# Mutating a nanobody against an archaeal TnsA domain protein

The target, an archaeal TnsA endonuclease N-terminal domain-containing protein: MANIGIYKNPKKSAYSIEYYDSEPERQFMDFLEQSEEVVKWTKNHGIRIPYFNLDGKLAYYTPDFLIEYKNGDQEIVELKGSHMINNPITRRKSQAAMEWCKKRGIKYTLKQV

The starting binder, a 125-residue nanobody: QVQLVESGGGSVQAGGSLRLSCAASGKTYLIFLMGWFRQAPGKEREGVAALRESLGSTYYADSVKGRFTVSLDNAKNTVYLQMNSLKPEDTALYYCAAGRRPLLLDLRESTYDYWGQGTQVTVSA

Predicted complex (target, then binder):
């Protein structure tokens, strides 16, 4: 079962609430709120990254976190469980996301949780 | 890398309306934030309205709230500023601006990376 919940009153989000889809996501939100280098973050960023799925068809996915730092750097962080980190679909998505981010000067991190 | 071209300026009597347009071209995929600024003679340039390209969130200067509306074309290459109930103090050169930082929806000039050349709006009493 998914451990879905509401993160209330984040000080560094553009929104008064954020939704998490797992306990690791909630814990990462706590980490972001406590990090001095982080100015803003959100899961509700509207970014859709095109990739080719395992059937070779064009699909889109929405990465987990968009983060902005004090120095103006931006980062997309995707959280992935250990059982999914080596899944072929995960590789397709992360490869596409790395290229998408590189074009825009955004750091991409696939983080195992 | 991104070019912005404003249009729609002109002269109008107080109480009137104008609609400004800003067409973006070039590497428009770099744009996450669009804004409108204005500069009256002898004054510092000030922010008027901003729009986050994704999800459509907006932010307005207090002086224009309820009178001005910023909106985005469905193609997402053109942003508009609808200006209603215009006053002589709205007279200014209006600039379109675009930014690469979607999470800083505000009216600070430093948030915006690309600028147009401006379009004149003149409101007579």
């Amino acid at each position: 079962m998914a451990n879905i919940g509401i993160y209330k009153n984040p000080k560094k989000s553009a929104y008064s609430i954020e939704y998490y889809d797992s306990e690791p996501e909630r814990q990462f939100m706590d980490f972001l709120e406590q990090s001095e280098e982080v100015v803003k973050w959100t899961k509700n960023h509207g970014i859709r990254i095109p990739y080719f799925n395992l059937d070779g068809k064009l699909a889109y996915y929405t990465p987990d976190f968009l983060i902005e730092y004090k120095n103006g750097d931006q980062e997309i962080v995707e959280l992935k469980g250990s059982h999914m980190i080596n899944n072929p679909i995960t590789r397709r998505k992360s490869q596409a996301a790395m290229e998408w981010c590189k074009k825009r000067g955004i750091k991409y991190t696939l983080k195992q949780v | 890398q991104v070019q912005l071209v404003e249009s729609g300026g002109g002269s109008v009597q107080a109480g009137g309306s104008l609609r400004l347009s800003c067409a973006a071209s070039g590497k428009t995929y770099l744009i996450f934030l669009m804004g409108w600024f204005r500069q009256a003679p002898g004054k510092e340039r000030e922010g008027v309205a901003a729009l986050r390209e994704s999800l459509g969130s907006t932010y307005y200067a207090d002086s224009v709230k309820g009178r001005f509306t910023v909106s985005l074309d469905n193609a997402k290459n053109t942003v508009y500023l609808q200006m209603n109930s215009l006053k002589p103090e709205d007279t200014a050169l209006y600039y379109c601006a675009a930014g690469r930082r979607p999470l800083l929806l505000d009216l600070r000039e430093s948030t915006y990376d690309y600028w147009g050349q401006g379009t004149q709006v003149t409101v007579s009493a």

The site of interest on the target includes strand residues (Lys40 to Thr42, Leu66 to Glu68, Gly72 and Gln74), loop residues (Ala14, Tyr15, His45 to Ile47, and Ile106) and helix residues (Trp100, Lys103 and Arg104). Numbering runs sequentially along each chain, not by an antibody scheme.

Every structure and outcome here comes from computer prediction, with nothing measured in a lab. Each mutant is made from, and compared with, the best design so far, called the template. The first template is the starting binder, which has no reliable placement on the target.

## P102L

What happens when the binder's Pro102, in CDR3 and with no contacts that can be assigned, becomes leucine?

Predicted affinity falls. Leucine frees the backbone from the proline ring and adds a larger nonpolar side chain, but the binder still finds no settled position, so contacts cannot explain the drop.

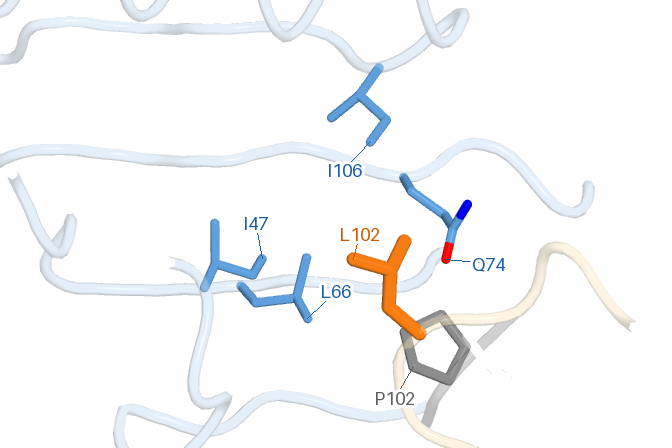
P102L near the target's Ile47, Leu66, Gln74 and Ile106, with the old side chain gray, the new one orange and target residues blue. Only one of the repeated predictions is pictured each time, with dashes for its possible hydrogen bonds; a bond that most other predictions lack is treated as absent in the text.

## L103M and L104G

The binder's CDR3 residues Leu103 and Leu104 have no known partners yet. How do methionine at 103 and glycine at 104 compare?

The pair is predicted to diminish binding. The placement remains uncertain, and neither mutation can be singled out as the cause.

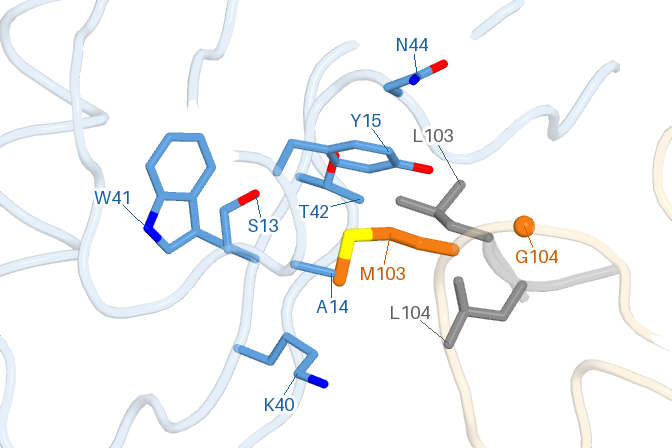
L103M and L104G near the target's Tyr15, Lys40, Trp41 and Thr42, with the old binder laid onto the new pose.

## L103Y

What if the binder's Leu103, still without defined contacts, is changed to tyrosine?

Predicted affinity is lower. The aromatic ring brings no dependable pose, leaving no structural reason to offer. The starting binder stays as the template.

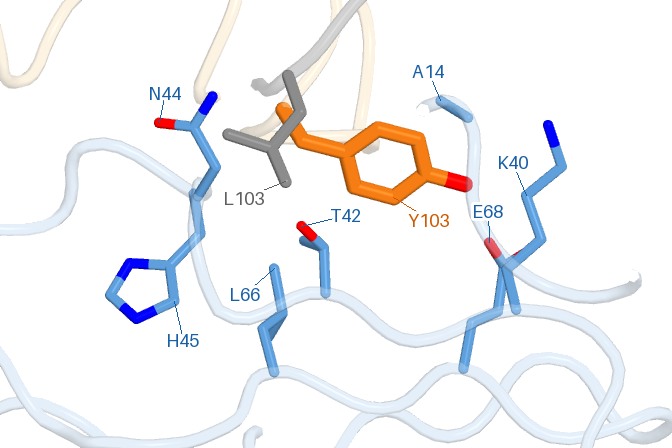
L103Y near the target's Lys40, Thr42, Leu66 and Glu68, with the old binder superimposed on the new pose.

## R52N and P102L

Neither Arg52 in the binder's CDR2 nor Pro102 has an identifiable partner. What comes of pairing asparagine at 52 with leucine at 102?

Predicted affinity rises sharply, and this mutant becomes the template. The binder now takes a defined position. Leu102 rests against the target's Gln74 and Ile106, and its backbone hydrogen-bonds to Gln74, while Asn52 makes no lasting contact.

Since P102L alone lowers predicted affinity, the gain needs R52N. Removing a long, charged side chain may let the loops settle against the target, but R52N is never tried alone, so leucine's share is unknown.

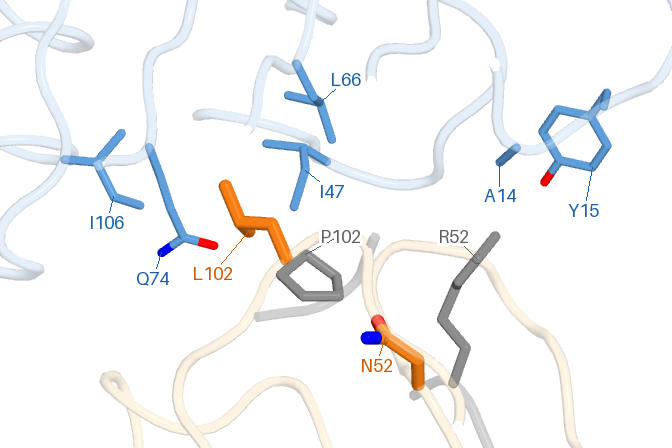
R52N and P102L with the target's Tyr15, Ile47, Gln74 and Ile106.

## L55W

The binder's Leu55, in CDR2, only grazes the target's Ala14, Tyr15 and Thr42. How does tryptophan fare there?

It is predicted to destabilize the complex greatly. Trp55 lies against Ala14, but the binder shifts, and its Leu102 loses its packing with the target's Gln74 and Ile106. The large ring probably cannot fit without moving the whole nanobody.

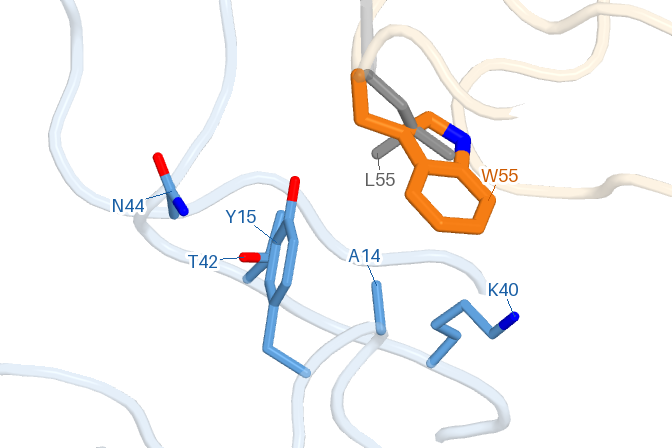
L55W beside the target's Ala14, Tyr15 and Thr42.

## L104S

The binder's Leu104 has no consistent contact with the target. What does a serine do in its place?

The mutation is predicted to boost binding, and it joins R52N and P102L in the template. Ser104 forms a hydrogen bond with the target's Glu68. A small hydroxyl is a natural partner for a carboxylate, which likely makes it more useful here than an idle hydrophobic group.

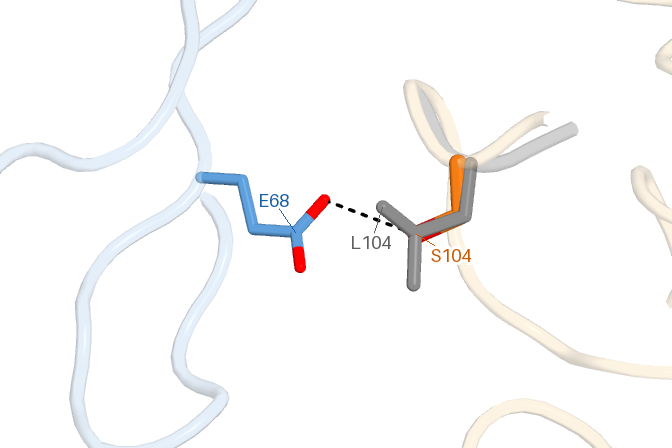
L104S next to the target's Glu68.

## F32H and L102N

In this template, the binder's CDR1 residue Phe32 sits against the target's Ile47, Trp100 and Arg104. The binder's Leu102 touches Ile47, Gln74 and Ile106 and keeps its backbone bond to Gln74. What follows if they become histidine and asparagine?

Predicted affinity is much lower, and the pose is no longer reliable. Both replacements put polar groups against largely nonpolar surface around Ile47, a plausible cause, although their separate effects are unknown.

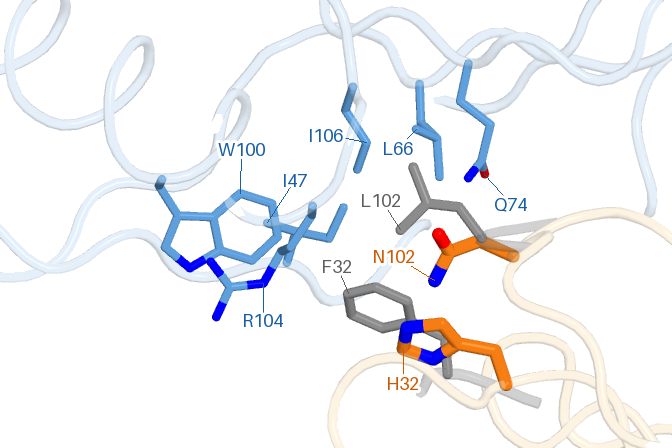
F32H and L102N among the target's Ile47, Gln74, Trp100, Arg104 and Ile106.

## L103G

The binder's Leu103 nestles among the target's Lys40, Trp41, Leu66 and Ile67. What is the effect of removing its side chain with a glycine?

Predicted affinity falls steeply, and the binder has no clear placement. Glycine leaves this strand surface uncovered and makes the loop more flexible, which suggests that the leucine serves as an anchor.

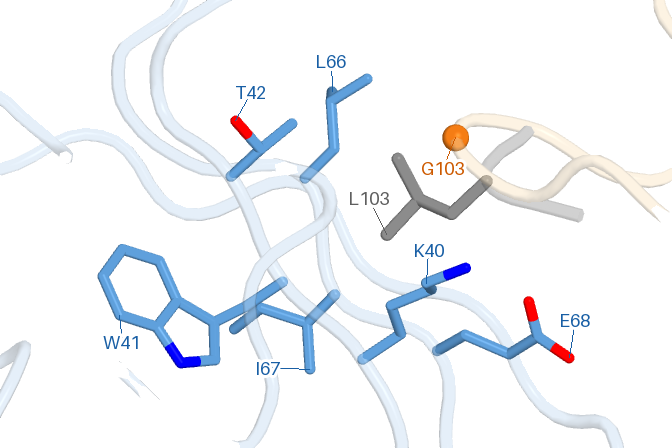
L103G near the target's Lys40, Trp41, Leu66 and Ile67, with the mutant laid onto the template's pose.

## L103A

How does alanine, with its single methyl group, compare with the binder's Leu103 against the target's Lys40, Trp41, Leu66 and Ile67?

It is predicted to diminish binding greatly, although a pose survives. Ala103 touches the target's Glu68 and hydrogen-bonds to it through the backbone. The binder's Leu102 trades Ile47 for Leu66 and gains a backbone bond to Glu68, while the binder's Ser57 bonds to the target's Tyr15. These new hydrogen bonds apparently cannot make up for the lost leucine packing.

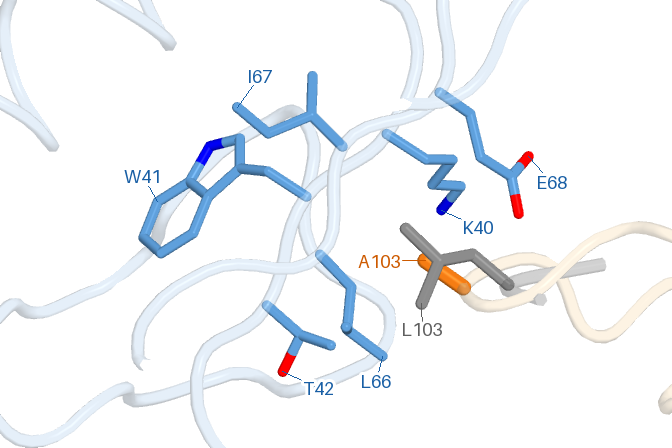
L103A with the target's Lys40, Trp41, Leu66, Ile67 and Glu68.

## L103W

And what if tryptophan takes over from the binder's Leu103, facing the same Lys40, Trp41, Leu66 and Ile67 of the target?

Predicted affinity is far lower, with no trustworthy pose. The rigid indole is probably too large for the space. Together with glycine and alanine, it suggests that this position needs a close fit in size as well as nonpolar character.

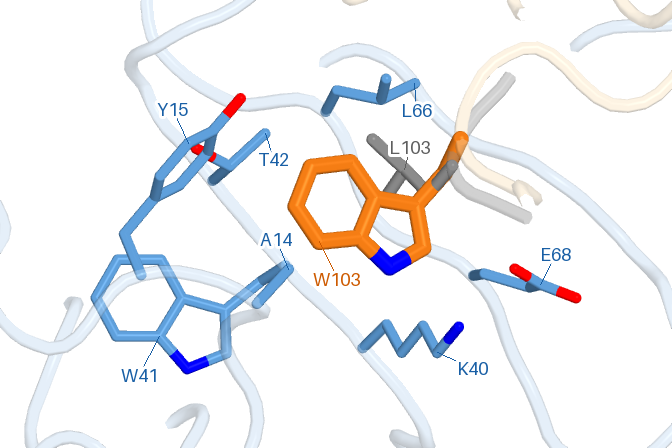
L103W near the target's Lys40, Trp41, Thr42 and Leu66.

## S54Y and L103D

The binder's Ser54, in CDR2, touches the target's Ile47 and shares a backbone-to-backbone hydrogen bond with Gly46, while the binder's Leu103 covers the strand patch around Leu66. What do tyrosine at 54 and aspartate at 103 bring?

Together they are predicted to destabilize the complex severely, and the placement becomes uncertain. Aspartate would put a negative charge on nonpolar surface near the target's Glu68, and tyrosine may crowd the backbone pairing. Either could account for the loss.

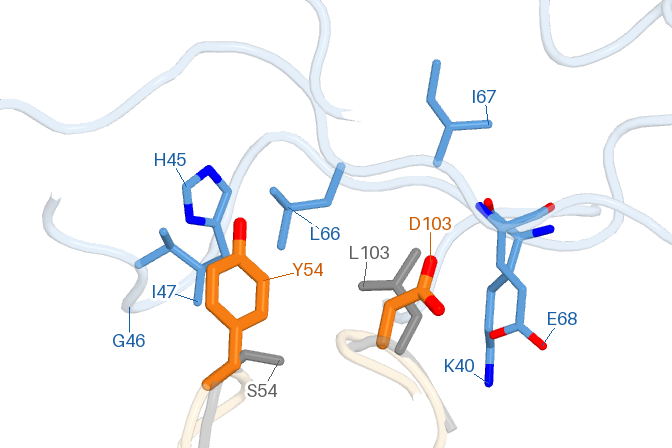
S54Y and L103D near the target's Gly46, Ile47, Leu66 and Glu68, with the mutant overlaid on the template's pose.

## L30R and L55M

The binder's Leu30, in CDR1, leans on the target's Arg104, and the backbone of its Leu55 now hydrogen-bonds to the target's Tyr15. How do arginine at 30 and methionine at 55 perform?

Predicted affinity falls. Arg30 makes a hydrogen bond to the backbone of the target's Lys103, and Met55 lies against Tyr15, replacing the earlier contacts. Adding positive charge beside the target's Lys103 and Arg104 may be costly, but the two mutations are not separated.

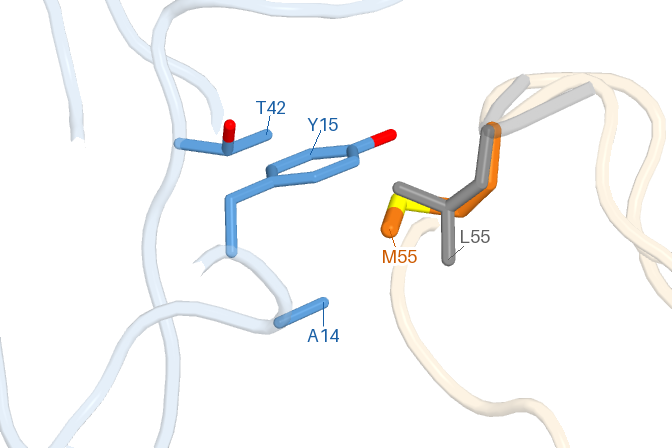
L55M beside the target's Ala14, Tyr15 and Thr42.

## F32Y and S54L

The binder's Phe32 meets the target's Ile47, Trp100 and Arg104, and its Ser54 meets Gly46 and Ile47. What happens with tyrosine at 32 and leucine at 54?

Predicted affinity is much lower. Tyr32 only brushes Trp100 and Arg104, and Leu54 contacts His45 and Ile47 without the backbone bond to Gly46. The binder's Tyr29 and Leu55 lose their backbone bonds to the target's Arg104 and Tyr15, and its Leu102 exchanges packing on Gln74 for Leu66. Extra bulk at one or both positions seems to disturb all three loops.

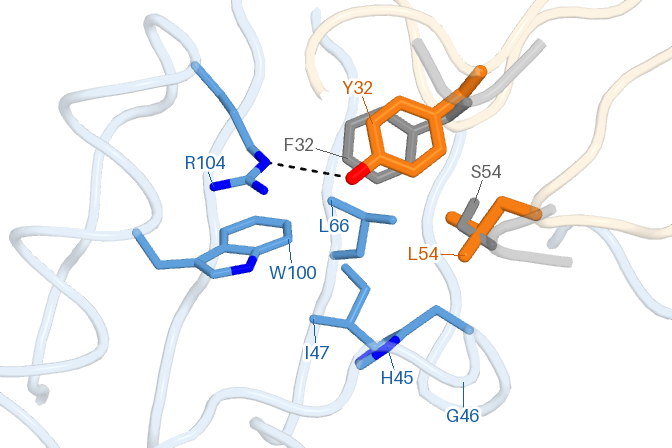
F32Y and S54L with the target's His45, Gly46, Ile47, Trp100 and Arg104.

## S104V

The binder's Ser104 hydrogen-bonds to the target's Glu68. What changes when it becomes valine?

The swap is predicted to diminish binding. Val104 hardly reaches Glu68 and has no hydroxyl to offer it. Both valine and leucine trail serine here, supporting the inference that the hydrogen bond is what helps.

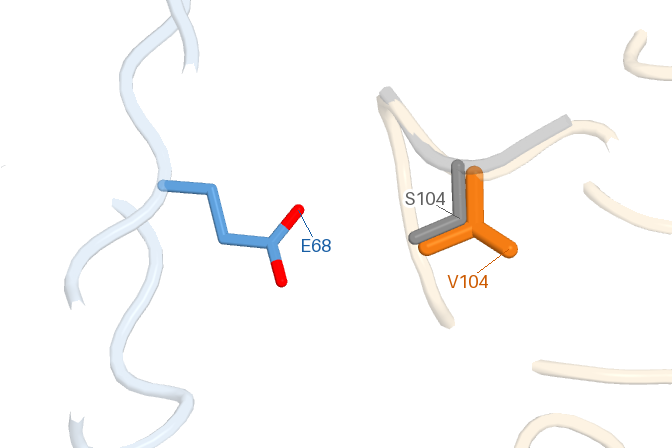
S104V next to the target's Glu68.

## S54R and L55R

The binder's Ser54 and Leu55 make backbone bonds to the target's Gly46 and Tyr15, with Ser54 also touching Ile47. What is the result of placing arginine at both?

Predicted affinity drops a long way, and no dependable pose remains. Two long, charged side chains are probably hard to accommodate where the backbone approaches the target so closely.

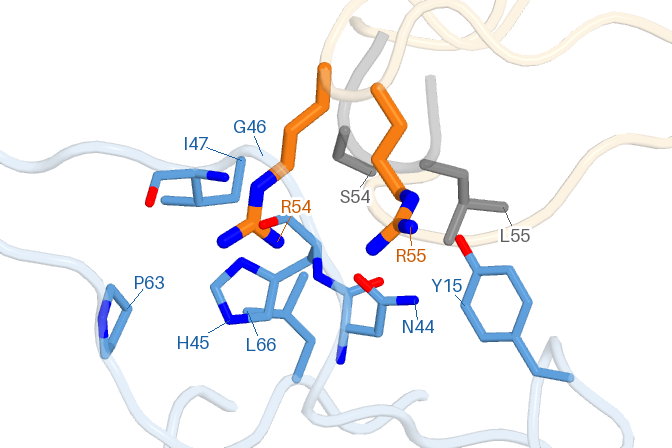
S54R and L55R near the target's Tyr15, His45, Gly46 and Ile47, with the mutant laid onto the template's pose.

## F32E and L102F

The binder's Phe32 and Leu102 both touch the target's Ile47, the first also reaching Trp100 and Arg104, the second Gln74 and Ile106. How do glutamate at 32 and phenylalanine at 102 compare?

The pair is predicted to destabilize the complex strongly, and the binder loses its defined position. Glutamate could in principle pair with the target's Arg104, but it gives up the ring's nonpolar packing. Phenylalanine may also be too bulky at 102, so the cause cannot be assigned to one mutation.

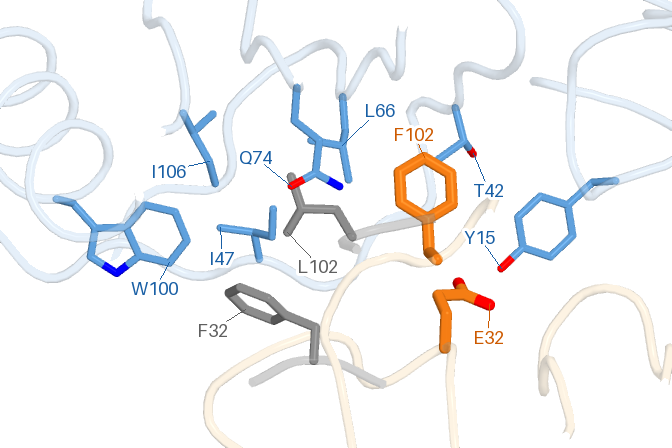
F32E and L102F among the target's Ile47, Gln74, Trp100 and Ile106.

## Y29F and R100Q

The binder's Tyr29, in CDR1, lies along the target's Lys103 and Arg104, with a backbone bond to Arg104. The binder's Arg100, in CDR3, makes a backbone bond to the target's Gln74. What do phenylalanine at 29 and glutamine at 100 do?

Predicted affinity falls sharply, and the binder adopts a different pose. Phe29 now touches the target's Pro24, Gln27 and Val113, and Gln100 touches the target's Phe31. Both original hydrogen bonds use backbone atoms that the mutant retains, so the contacts do not readily explain the move.

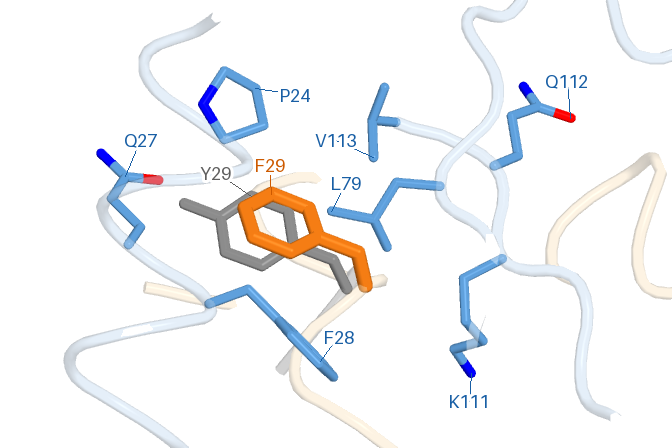
Y29F near the target's Pro24, Gln27 and Val113, with the old binder laid onto the new pose.

## The resulting design

The best design carries R52N, P102L and L104S. Its predicted affinity is far higher than that of the starting binder, and its interface is modelled with confidence.

Its sequence: QVQLVESGGGSVQAGGSLRLSCAASGKTYLIFLMGWFRQAPGKEREGVAALNESLGSTYYADSVKGRFTVSLDNAKNTVYLQMNSLKPEDTALYYCAAGRRLLSLDLRESTYDYWGQGTQVTVSA

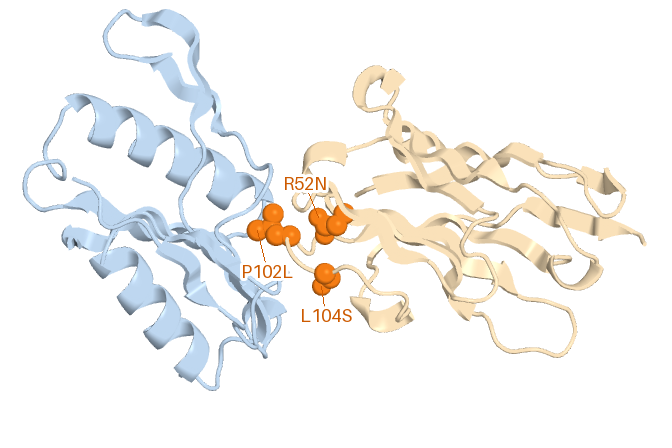
The final complex, with the target pale blue, the binder pale orange and the side chains that differ from the start as orange spheres.

## What does this target want from a binder?

In CDR3, the predictions favor a medium-sized aliphatic side chain at 103, with leucine covering the target's Lys40, Trp41, Leu66 and Ile67. Leucine at 102 packs against Ile47, Gln74 and Ile106, but is favored only in company with asparagine at 52. A small hydrogen-bonding residue at 104 suits the target's Glu68, which also forms a salt bridge with the binder's Arg101. The backbones of the binder's Arg100 and Leu102 hold Gln74.

In CDR1, the favored design keeps phenylalanine at 32 against the target's Ile47, Trp100 and Arg104, with the binder's Tyr29 and Leu30 along the same helix as Arg104. In CDR2, it keeps a small serine at 54 and leucine at 55, whose backbones bond to the target's Gly46 and Tyr15.

The predictions most clearly disfavor shrinking or greatly enlarging the binder's residue 103, tryptophan at 55, and nonpolar side chains at 104. Polar or charged groups at 32 and bulky ones at 54 also look best avoided, though that evidence comes only from paired mutations.